# Mutating an antibody Fv against ribosomal protein bS20

Target, small ribosomal subunit protein bS20 from Planctomycetota: MPNSKSAEKRVRQNKKQNAVNNHRKRLIKEGTRQFMNAVLEGDVVKAELQLRSATAILDRVAGKRTIHPNTAARRKSLLARKLNALRSPTANVVVTKPGKSKAKASKTA

Starting antibody Fv: VH: QVQLQQPGAELVKPGASVRLSCKASGYISDSNAMYWVRQRPGQGLQSIGGISLKNLKTNFNERFKTKATLTVDKSSSIAYLQLNSLTSEDSAVYYCTRLEVLKKLKISEYWGQGTLVTVSA VL: DIQMTQTTSSLSASLGDRVTISCRASQDIIEILNWYQQKPDGTVKLLIYYADNLASGVSSRFSGSGSGTDYSLTIKNLEQEDIATYFCQQLFDLPRTFGGGTKLEIK

In silico complex, binder last:
């Protein structure tokens, strides 16, 4: 238990900062979820809008040091690849077959 | 609030086709997709694929691309999974599932009770 | 395809125990992972969505954690109704994929 008024203030400040950090992480998840919902629906226009929003959240949260900038960069790259796959003529193809013919199976919008 | 109703069982012969239904009731959003999952006896859950309720585009696990066809009748709120050229390896329980995004971005996911498909000579 | 691995296929524990079920993804899935409970009668229920969000109506005895490729489901104060098989699923990439499941029994 705190031994002084300064210690009590420090505990309060830590709880407040932890709450802010947890909120920022939840914003990242919510932005990512919205983007993924649009991708799962095959809605390219909505997915593009949600990626812009998710990217802005990742940049802002990394700027606040809640996540490492390298983490934000890696996550932005992963989301961008997901959008690019949705746009391609083979977006609806389950692909783990590199190096063979690039024949298209079907598209997702 | 969403309920997914599936028939309990289907008995079919090898080589035949079957069309499994999944009727949704309650609030229905066009922004979500309907997904289908297979479970063979004593096995785990396998994703078959999904269909967007907004634009009707589909996605499939590779192993089901030629086995399965997904459609939706929006007017009746029924999703369909058609399975072709049935063999005994297709005997399984088939679930439909739907993810619903609620206010404050909370998630609910509803599962049908499953249809037991038995393929026997 | 993203592979989801649950290395423990079955687990036996006592009433009141705390258990942790592990799930590993073959690549970073940015915490876009759900946990499901399948009862012996086949009924499937969402427990945890997006790694650590408790689904509506689910007991707070359940919790999820993890990031990157490593995730876990924790069940505290085990009760008889927790007899089930537990699956993780990634929803980050298509097709969505499940782990192999972990069957929980109460001894």
């Amino acid at each position: 238990m705190p031994n002084s008024k300064s210690a009590e203030k420090r505990v309060r400040q830590n709880k407040k900062q932890n709450a802010v950090n947890n909120h920022r992480k939840r914003l990242i998840k919510e932005g990512t979820r919205q983007f993924m919902n649009a991708v799962l629906e095959g809605d390219v226009v909505k997915a593009e809008l949600q990626l812009r929003s998710a990217t802005a959240i990742l940049d802002r949260v990394a700027g606040k040091r809640t996540i490492h900038p390298n983490t934000a960069a890696r996550r932005k790259s992963l989301l961008a690849r997901k959008l690019n796959a949705l746009r391609s003529p083979t977006a609806n193809v389950v692909v783990t077959k590199p190096g063979k013919s690039k024949a298209k199976a079907s598209k997702t919008a | 609030q969403v309920q997914l109703q599936q028939p309990g069982a289907e008995l079919v012969k090898p080589g035949a086709s079957v069309r499994l239904s999944c009727k949704a009731s309650g609030y229905i959003s066009d922004s979500n997709a309907m997904y289908w999952v297979r479970q063979r006896p004593g096995q785990g859950l396998q994703s078959i694929g999904g269909i967007s309720l907004k634009n009707l585009k589909t996605n499939f696990n590779e192993r089901f691309k030629t086995k399965a066809t997904l459609t939706v009748d929006k007017s009746s709120s029924i999703a369909y999974l058609q399975l072709n050229s049935l063999t005994s390896e297709d005997s399984a329980v088939y679930y439909c599932t739907r993810l619903e995004v609620l206010k404050k971005l909370k998630i609910s996911e509803y599962w049908g009770q499953g249809t037991l498909v038995t393929v026997s000579a | 395809d993203i592979q989801m691995t649950q290395t423990t296929s079955s687990l036996s524990a006592s009433l009141g125990d705390r258990v942790t079920i592990s799930c590993r993804a073959s690549q970073d899935i940015i915490e876009i992972l759900n946990w499901y409970q399948q009862k012996p009668d086949g009924t499937v229920k969402l427990l945890i969505y997006y790694a650590d969000n408790l689904a509506s109506g689910v007991s707070s005895r359940f919790s999820g954690s993890g990031s990157g490729t490593d995730y876990s489901l924790t069940i505290k104060n085990l009760e008889q109704e927790d007899i089930a098989t537990y699956f993780c699923q990634q929803l980050f990439d298509l097709p969505r994929t499940f782990g192999g499941g972990t069957k929980l029994e109460i001894k």

The site spanned two largely helical stretches of the target, around Lys29 to Asp43 and Arg74 to Asn92. The light chain met basic residues such as Lys29, Arg74, Arg75 and Lys82, along with nonpolar Met36, Leu40, Leu78 and Leu79. The heavy chain reached Glu30, Gln34 and the turn from Glu41 to Asp43.

Every structure and binding outcome here was computed, and none was measured. Residues are numbered sequentially along each chain, not by an antibody scheme. Each variant was compared with the working design, the best one up to that point.

## 1. CDR-H2

Given heavy-chain Thr58Ile, the antibody was predicted to bind the target better. Threonine had made no consistent contact, and isoleucine only brushed the target's tail, including Asn92, Val93 and Val94. The pose shifted, bringing heavy-chain Val101 against target Glu41 and taking light-chain Phe92 off target Met36. The benefit may have come from this repositioning more than from the isoleucine's own contacts. The variant became the working design.

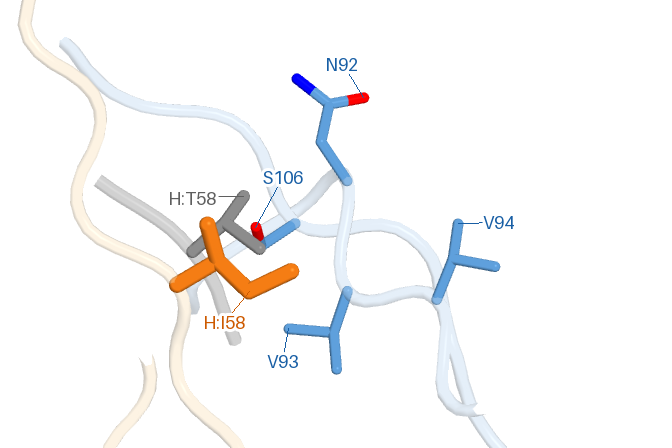
Heavy-chain Thr58Ile near target Asn92, Val93, Val94 and Ser106, with the old binder laid onto the new pose, the old side chain gray, the new one orange and target residues blue. Each close-up shows one of several predicted models, with close polar atoms joined by dashes; a bond that most other predictions lack is treated as absent in the text.

## 2. CDR-L2 and CDR-L3

Logged light-chain Tyr50Asn + Phe92His + Asp93Glu. Predicted affinity: greatly worsened. Tyr50 had rested on target Arg33 and hydrogen-bonded to Asn37. Phe92 had lain against target Leu78 and Lys82, with a backbone hydrogen bond to the latter, while Asp93 only grazed Lys82. The variant could not be docked reliably and was dropped. Replacing two broad aromatic surfaces with smaller, more polar groups was a plausible cause, though no mutation was tested alone.

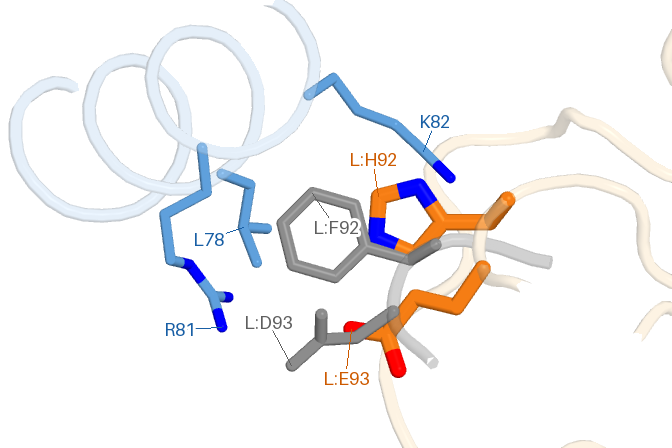
Light-chain Phe92His + Asp93Glu, with target Leu78, Arg81 and Lys82.

## 3. CDR-H2 and CDR-L1

Under heavy-chain Leu56Asn + light-chain Asp28Ser + Glu31Asn, computed affinity moved downward. Asn56 kept leucine's contact with target Val95. Ser28 barely reached target Leu78, where aspartate had packed, and Asn31 exchanged a salt bridge to target Arg75 for a faint contact with Lys29. Removing two negative charges beside a basic surface may have hurt, but the three effects could not be separated. None was kept.

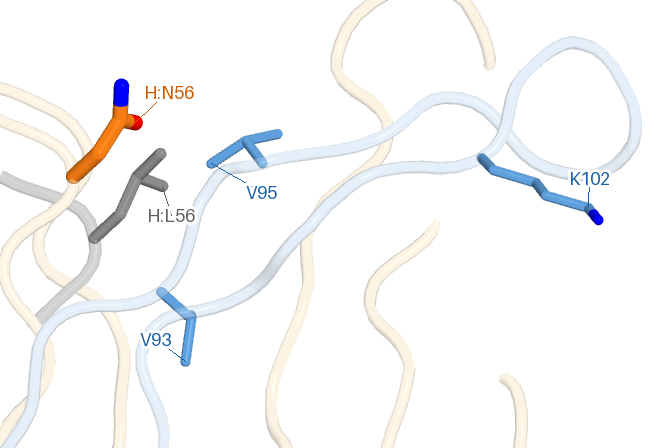
Heavy-chain Leu56Asn, with target Val93, Val95 and Lys102.

## 4. CDR-L1

With light-chain Ile30Ala, the antibody was expected to bind worse. Isoleucine had covered target Arg75 and Leu79, whereas alanine reached only Arg75. Light-chain Asp28 gained a salt bridge to Arg75 and light-chain Asp93 settled against target Lys82, but these did not compensate. The position appeared to need enough nonpolar bulk to fill the space beside the helix, and isoleucine stayed.

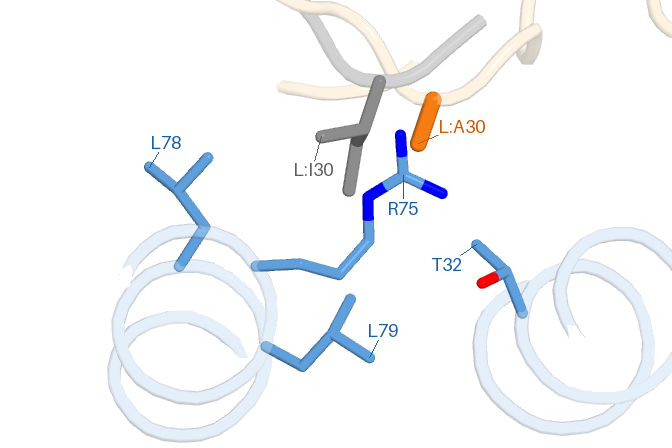
Light-chain Ile30Ala, with target Thr32, Arg75, Leu78 and Leu79.

## 5. CDR-H2, CDR-L1 and CDR-L2

Logged heavy-chain Leu56Tyr + light-chain Ile30Thr + Asp52Ser. Modelled affinity: sharply worsened. Previously, Leu56 had contacted target Val95, Ile30 had covered Arg75 and Leu79, and Asp52 had formed salt bridges with Lys29 and Arg33. No dependable structure of the new complex emerged. Serine could not supply that charge pairing and threonine offered less nonpolar surface, so either could have contributed, as could the bulkier tyrosine. The set was discarded.

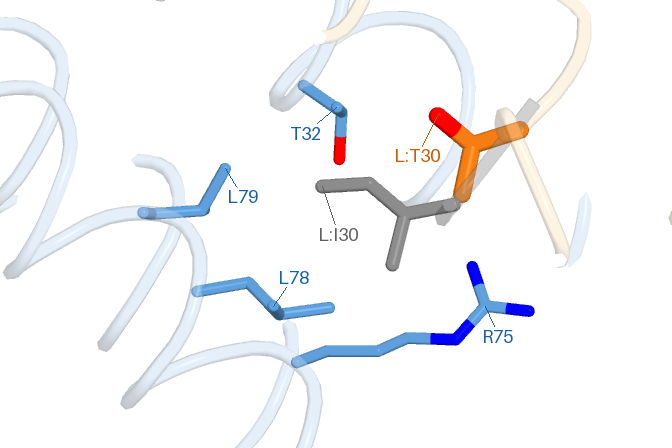
Light-chain Ile30Thr, with target Thr32, Arg75, Leu78 and Leu79.

## 6. CDR-H2

Under heavy-chain Ser52Ile, predicted affinity moved upward. Serine had only skimmed target Leu40, Glu41 and Gly42, while isoleucine packed against Glu41. Glutamate has a short hydrocarbon stretch beneath its charge, and a larger nonpolar neighbor probably made better use of such surface. Ile52 joined the working design.

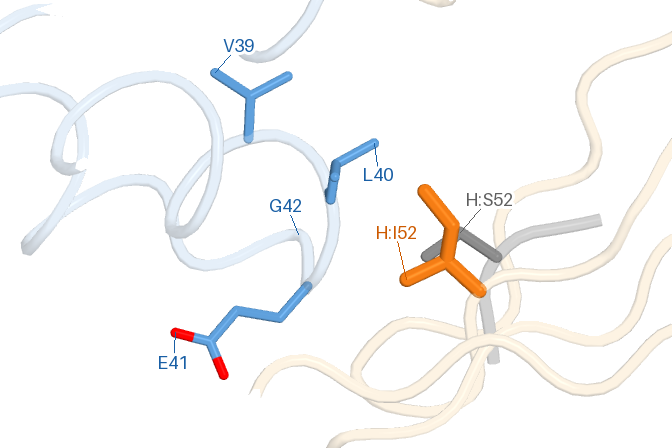
Heavy-chain Ser52Ile, with target Val39, Leu40, Glu41 and Gly42.

## 7. CDR-L1

Given light-chain Ile30Met, the antibody was predicted to bind about as well as before. Both side chains lay against target Thr32, Arg75 and Leu79, and light-chain Asp28 picked up a salt bridge to Arg75. Together with the alanine result, this suggested that nonpolar reach mattered more than branching. The working design kept isoleucine.

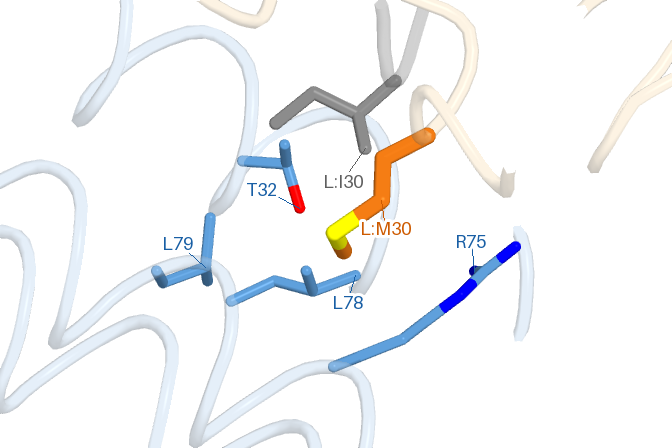
Light-chain Ile30Met, with target Thr32, Arg75, Leu78 and Leu79.

## 8. CDR-H2, CDR-L1 and CDR-L3

Logged heavy-chain Asn59Val + light-chain Glu31Gln + Arg96Tyr. Computed affinity: worsened. Position 59 made no lasting contact in either form. Gln31 leaned on target Lys29 instead of pairing with Arg75, and position 96 traded a slight contact with target Leu40 for one with Lys82. Elsewhere, heavy-chain Ile52 and Lys54 came off target Glu41, and light-chain Asp93 lost its salt bridge to Lys82. The losses were spread across both chains and could not be assigned to one mutation. The variant was set aside.

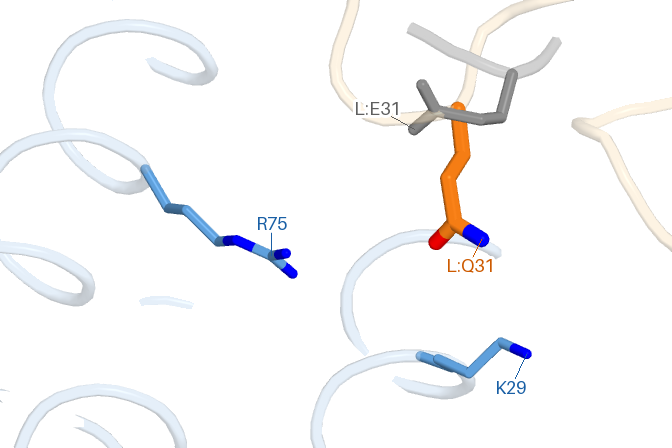
Light-chain Glu31Gln, with target Lys29 and Arg75.

## 9. CDR-H2, CDR-H3 and CDR-L3

Under heavy-chain Leu56Gly + Val101Pro + light-chain Arg96Asn, modelled affinity moved downward. Val101 had spanned target Asn37, Leu40 and Glu41, but proline retained only Glu41. Gly56 remained marginal, and Asn96 lost arginine's faint contact with Leu40. In the shifted pose, heavy-chain Ile52 left Glu41, although heavy-chain Leu99 met Leu40 and Lys57 hydrogen-bonded to the target's Ala85 backbone. Reduced packing at position 101 was one possible cause among several. Nothing was carried forward.

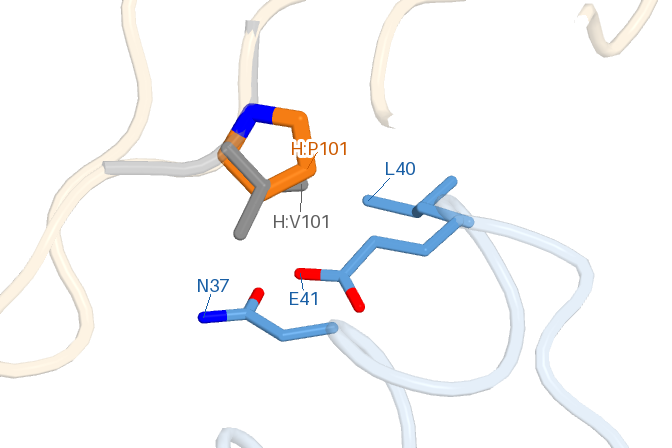
Heavy-chain Val101Pro near target Asn37, Leu40 and Glu41, with the old binder laid onto the new pose.

## 10. CDR-H2

With heavy-chain Ile52Tyr, binding was expected to stay about the same. The ring extended the contact from target Glu41 to Leu40, Gly42 and Leu86, and heavy-chain Ile107 and light-chain Leu91 also closed on Leu40. However, heavy-chain Lys54 lost Glu41 and light-chain Ile30 lost target Leu79. The gains and losses seemed to cancel, and Ile52 remained.

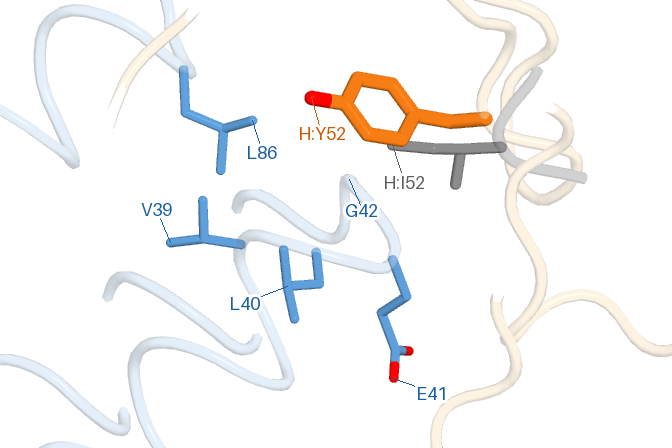
Heavy-chain Ile52Tyr, with target Val39, Leu40, Glu41, Gly42 and Leu86.

## 11. CDR-H3

Logged heavy-chain Ile107Leu. Predicted affinity: maintained. Isoleucine had grazed target Asn37 and Leu40, whereas leucine sat firmly on Leu40. Heavy-chain Leu99 also reached Leu40, and heavy-chain Asn32 met target Glu41 as Ile52 left it. Swapping isomers apparently redistributed the packing without a net benefit, so the mutation was not adopted.

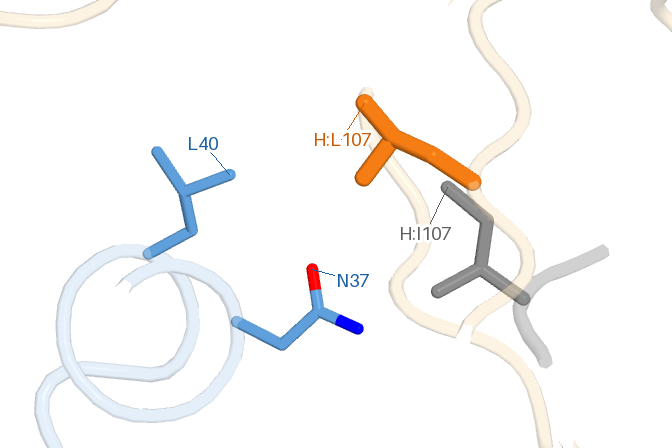
Heavy-chain Ile107Leu, with target Asn37 and Leu40.

## 12. CDR-L1 and CDR-L3

Under light-chain Ile30Met + Glu31Gly + Leu91Ile, computed affinity moved upward. Met30 preserved the packing on target Thr32, Arg75 and Leu79. Gly31 gave up the salt bridge to Arg75, which light-chain Asp28 now supplied. Position 91 stayed peripheral, brushing target Leu40 as well as Met36. Light-chain Ile32 gained contact with target Thr32, and light-chain Phe92 with Leu79.

Methionine alone had been neutral, so the benefit presumably involved Gly31, Ile91 or the combination, perhaps by letting the loops settle closer. The Glu31 salt bridge was evidently dispensable here, which cautioned against blaming its loss for variants 3 and 8. All three mutations entered the working design.

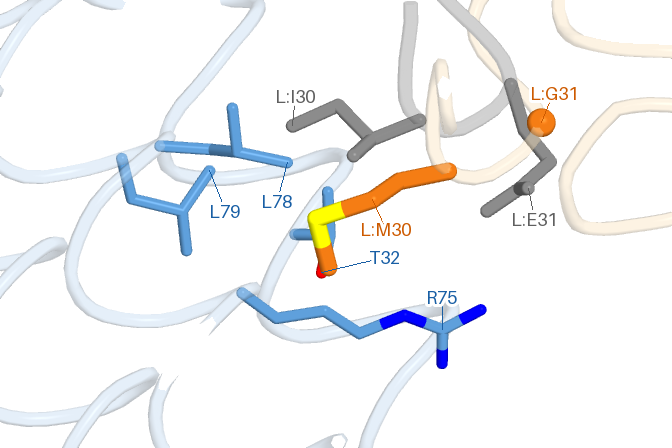
Light-chain Ile30Met + Glu31Gly, with target Thr32, Arg75, Leu78 and Leu79.

## 13. CDR-H1, CDR-H2 and CDR-L2

Given heavy-chain Met34Ile + Lys54Arg + light-chain Asn53Arg, the antibody was predicted to bind much as before. Position 34 stayed off the interface. Arg54 kept lysine's packing on target Glu41 and Asp43, adding a salt bridge to Glu41 and a hydrogen bond to its backbone. Arg53 pressed against target Arg33, bringing two positive charges together, and light-chain Tyr50 gained target Met36. The added contacts brought no clear advantage, and the set was not kept.

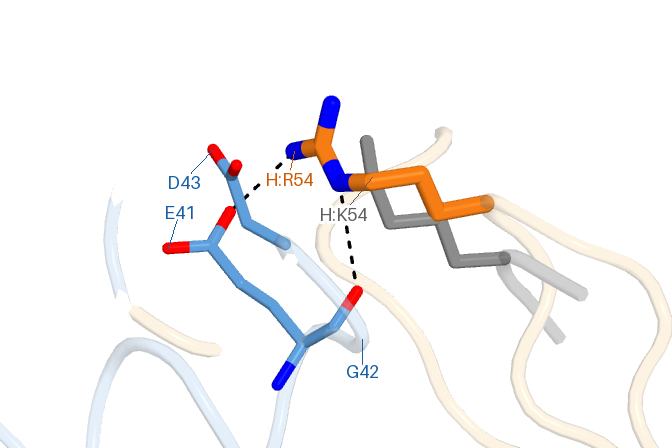
Heavy-chain Lys54Arg, with target Glu41, Gly42 and Asp43.

## 14. CDR-H2, CDR-L1 and CDR-L2

Logged heavy-chain Leu56Trp + light-chain Asp28Ser + Asn53Thr. Modelled affinity: worsened. Trp56 reached target Lys97 where leucine had made no regular contact, and position 53 still barely met target Arg33. Ser28 lost everything aspartate had provided: salt bridges to target Arg74 and Arg75, and packing on Leu78. That loss was the likeliest explanation, although both variants containing Asp28Ser also changed heavy-chain Leu56. The working design stood.

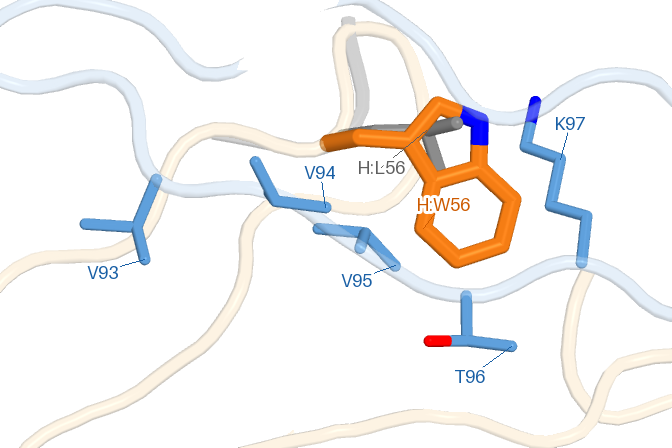
Heavy-chain Leu56Trp, with target Val93, Val94, Val95, Thr96 and Lys97.

## 15. CDR-L2

Under light-chain Asn53Arg alone, predicted affinity did not move appreciably. A faint contact with target Arg33 became a close approach of like charges, while heavy-chain Lys57 gained contact with target Thr90. Any repulsion seemed minor, perhaps because the flexible side chains could turn toward solvent. Asparagine was retained.

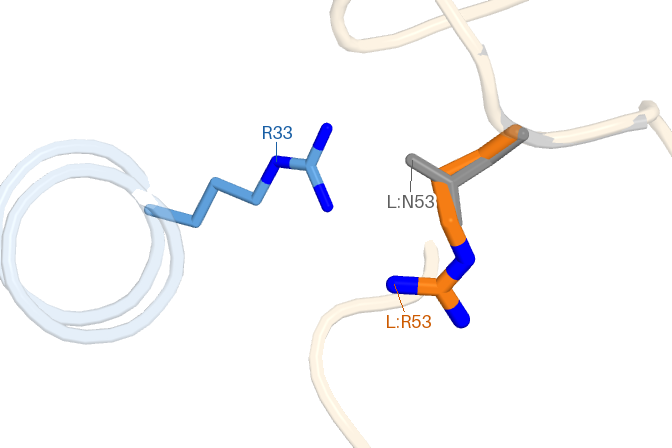
Light-chain Asn53Arg, with target Arg33.

## 16. CDR-H1, CDR-H3 and CDR-L2

With heavy-chain Ala33Ser + Lys106Thr + light-chain Asn53Arg, binding was expected to be essentially unchanged. Before and after, heavy-chain positions 33 and 106 only grazed target Leu40 and Asn37, respectively. Arg53 again lay near the positive charge of target Arg33. These marginal positions appeared tolerant, and none of the mutations was adopted.

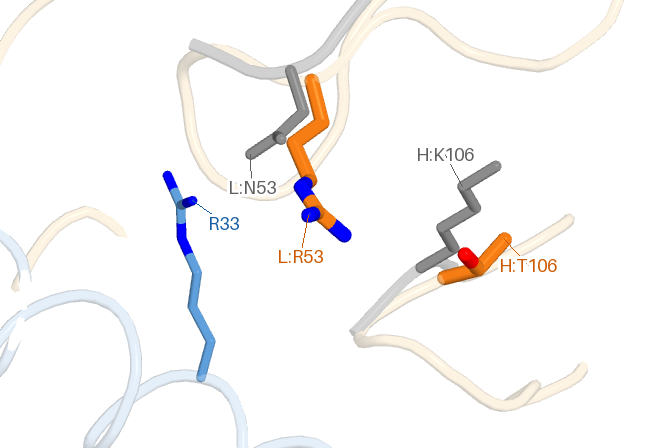
Light-chain Asn53Arg + heavy-chain Lys106Thr, with target Arg33.

## 17. CDR-H1, CDR-H2 and CDR-H3

Logged heavy-chain Ala33Ser + Lys57Arg + Lys104Gly. Computed affinity: maintained. Ser33 lost a faint contact with target Leu40, and position 104 had no stable partner either way. Lys57 had hydrogen-bonded to the target's Leu86 backbone and rested on Asn92. Arginine instead bonded to the Ala85 backbone and rested on Leu86, while heavy-chain Ile52 met target Gly42. One long hydrogen-bond donor seemed able to replace another, and the working design stayed as it was.

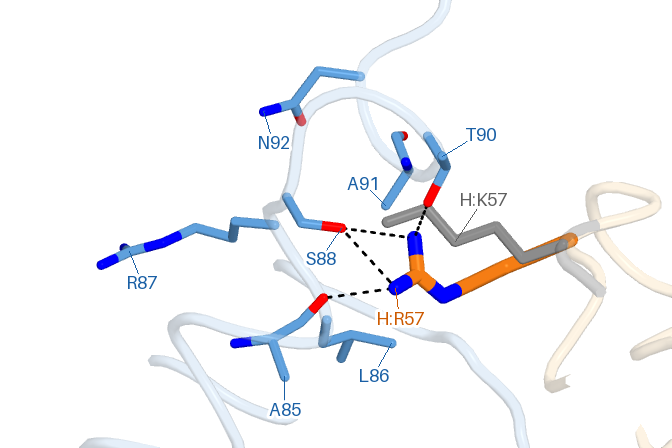
Heavy-chain Lys57Arg, with target Ala85, Leu86, Arg87, Ser88, Thr90, Ala91 and Asn92.

## The final design

The best design was variant 12, carrying heavy-chain Ser52Ile + Thr58Ile and light-chain Ile30Met + Glu31Gly + Leu91Ile. It was predicted to bind far better than the starting antibody, with a confidently modelled interface.

Final sequence: VH: QVQLQQPGAELVKPGASVRLSCKASGYISDSNAMYWVRQRPGQGLQSIGGIILKNLKINFNERFKTKATLTVDKSSSIAYLQLNSLTSEDSAVYYCTRLEVLKKLKISEYWGQGTLVTVSA VL: DIQMTQTTSSLSASLGDRVTISCRASQDIMGILNWYQQKPDGTVKLLIYYADNLASGVSSRFSGSGSGTDYSLTIKNLEQEDIATYFCQQIFDLPRTFGGGTKLEIK

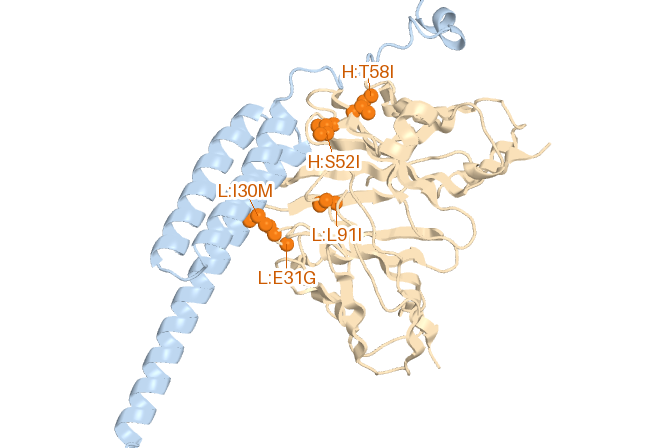
The whole final complex, with the target pale blue, the binder pale orange and side chains that differ from the start shown as orange spheres.

## What the predictions favored

The predictions favored a light chain with nonpolar side chains on the target's helices and acidic ones facing its positive charges. Position 30 suited isoleucine or methionine against target Thr32, Arg75 and Leu79, with light-chain Ile32 covering Thr32 and Met36. Aromatic Tyr50 lay across target Arg33, Asn37 and Leu40, and Phe92 across Met36, Leu78, Leu79 and Lys82. Among the light-chain aspartates, Asp28 paired with target Arg74 and Arg75, Asp52 with Lys29 and Arg33, and Asp93 with Lys82.

On the heavy chain, they favored isoleucine at 58, and isoleucine or tyrosine over serine at 52. Nonpolar Val101 covered target Asn37, Leu40 and Glu41, and Leu105 covered Glu30 and Gln34. Lysine or arginine served at 54, beside target Glu41 and Asp43, and at 57, beside the backbone around Leu86.

The clearest change to avoid was shrinking light-chain position 30. Removing the light-chain aromatics or the charge at 28 or 52 also looked unfavorable, as did replacing heavy-chain Leu56, heavy-chain Val101 or light-chain Arg96, though these were tested only in combinations. Extra contacts alone did not reliably raise predicted affinity, particularly when they came at the expense of existing packing.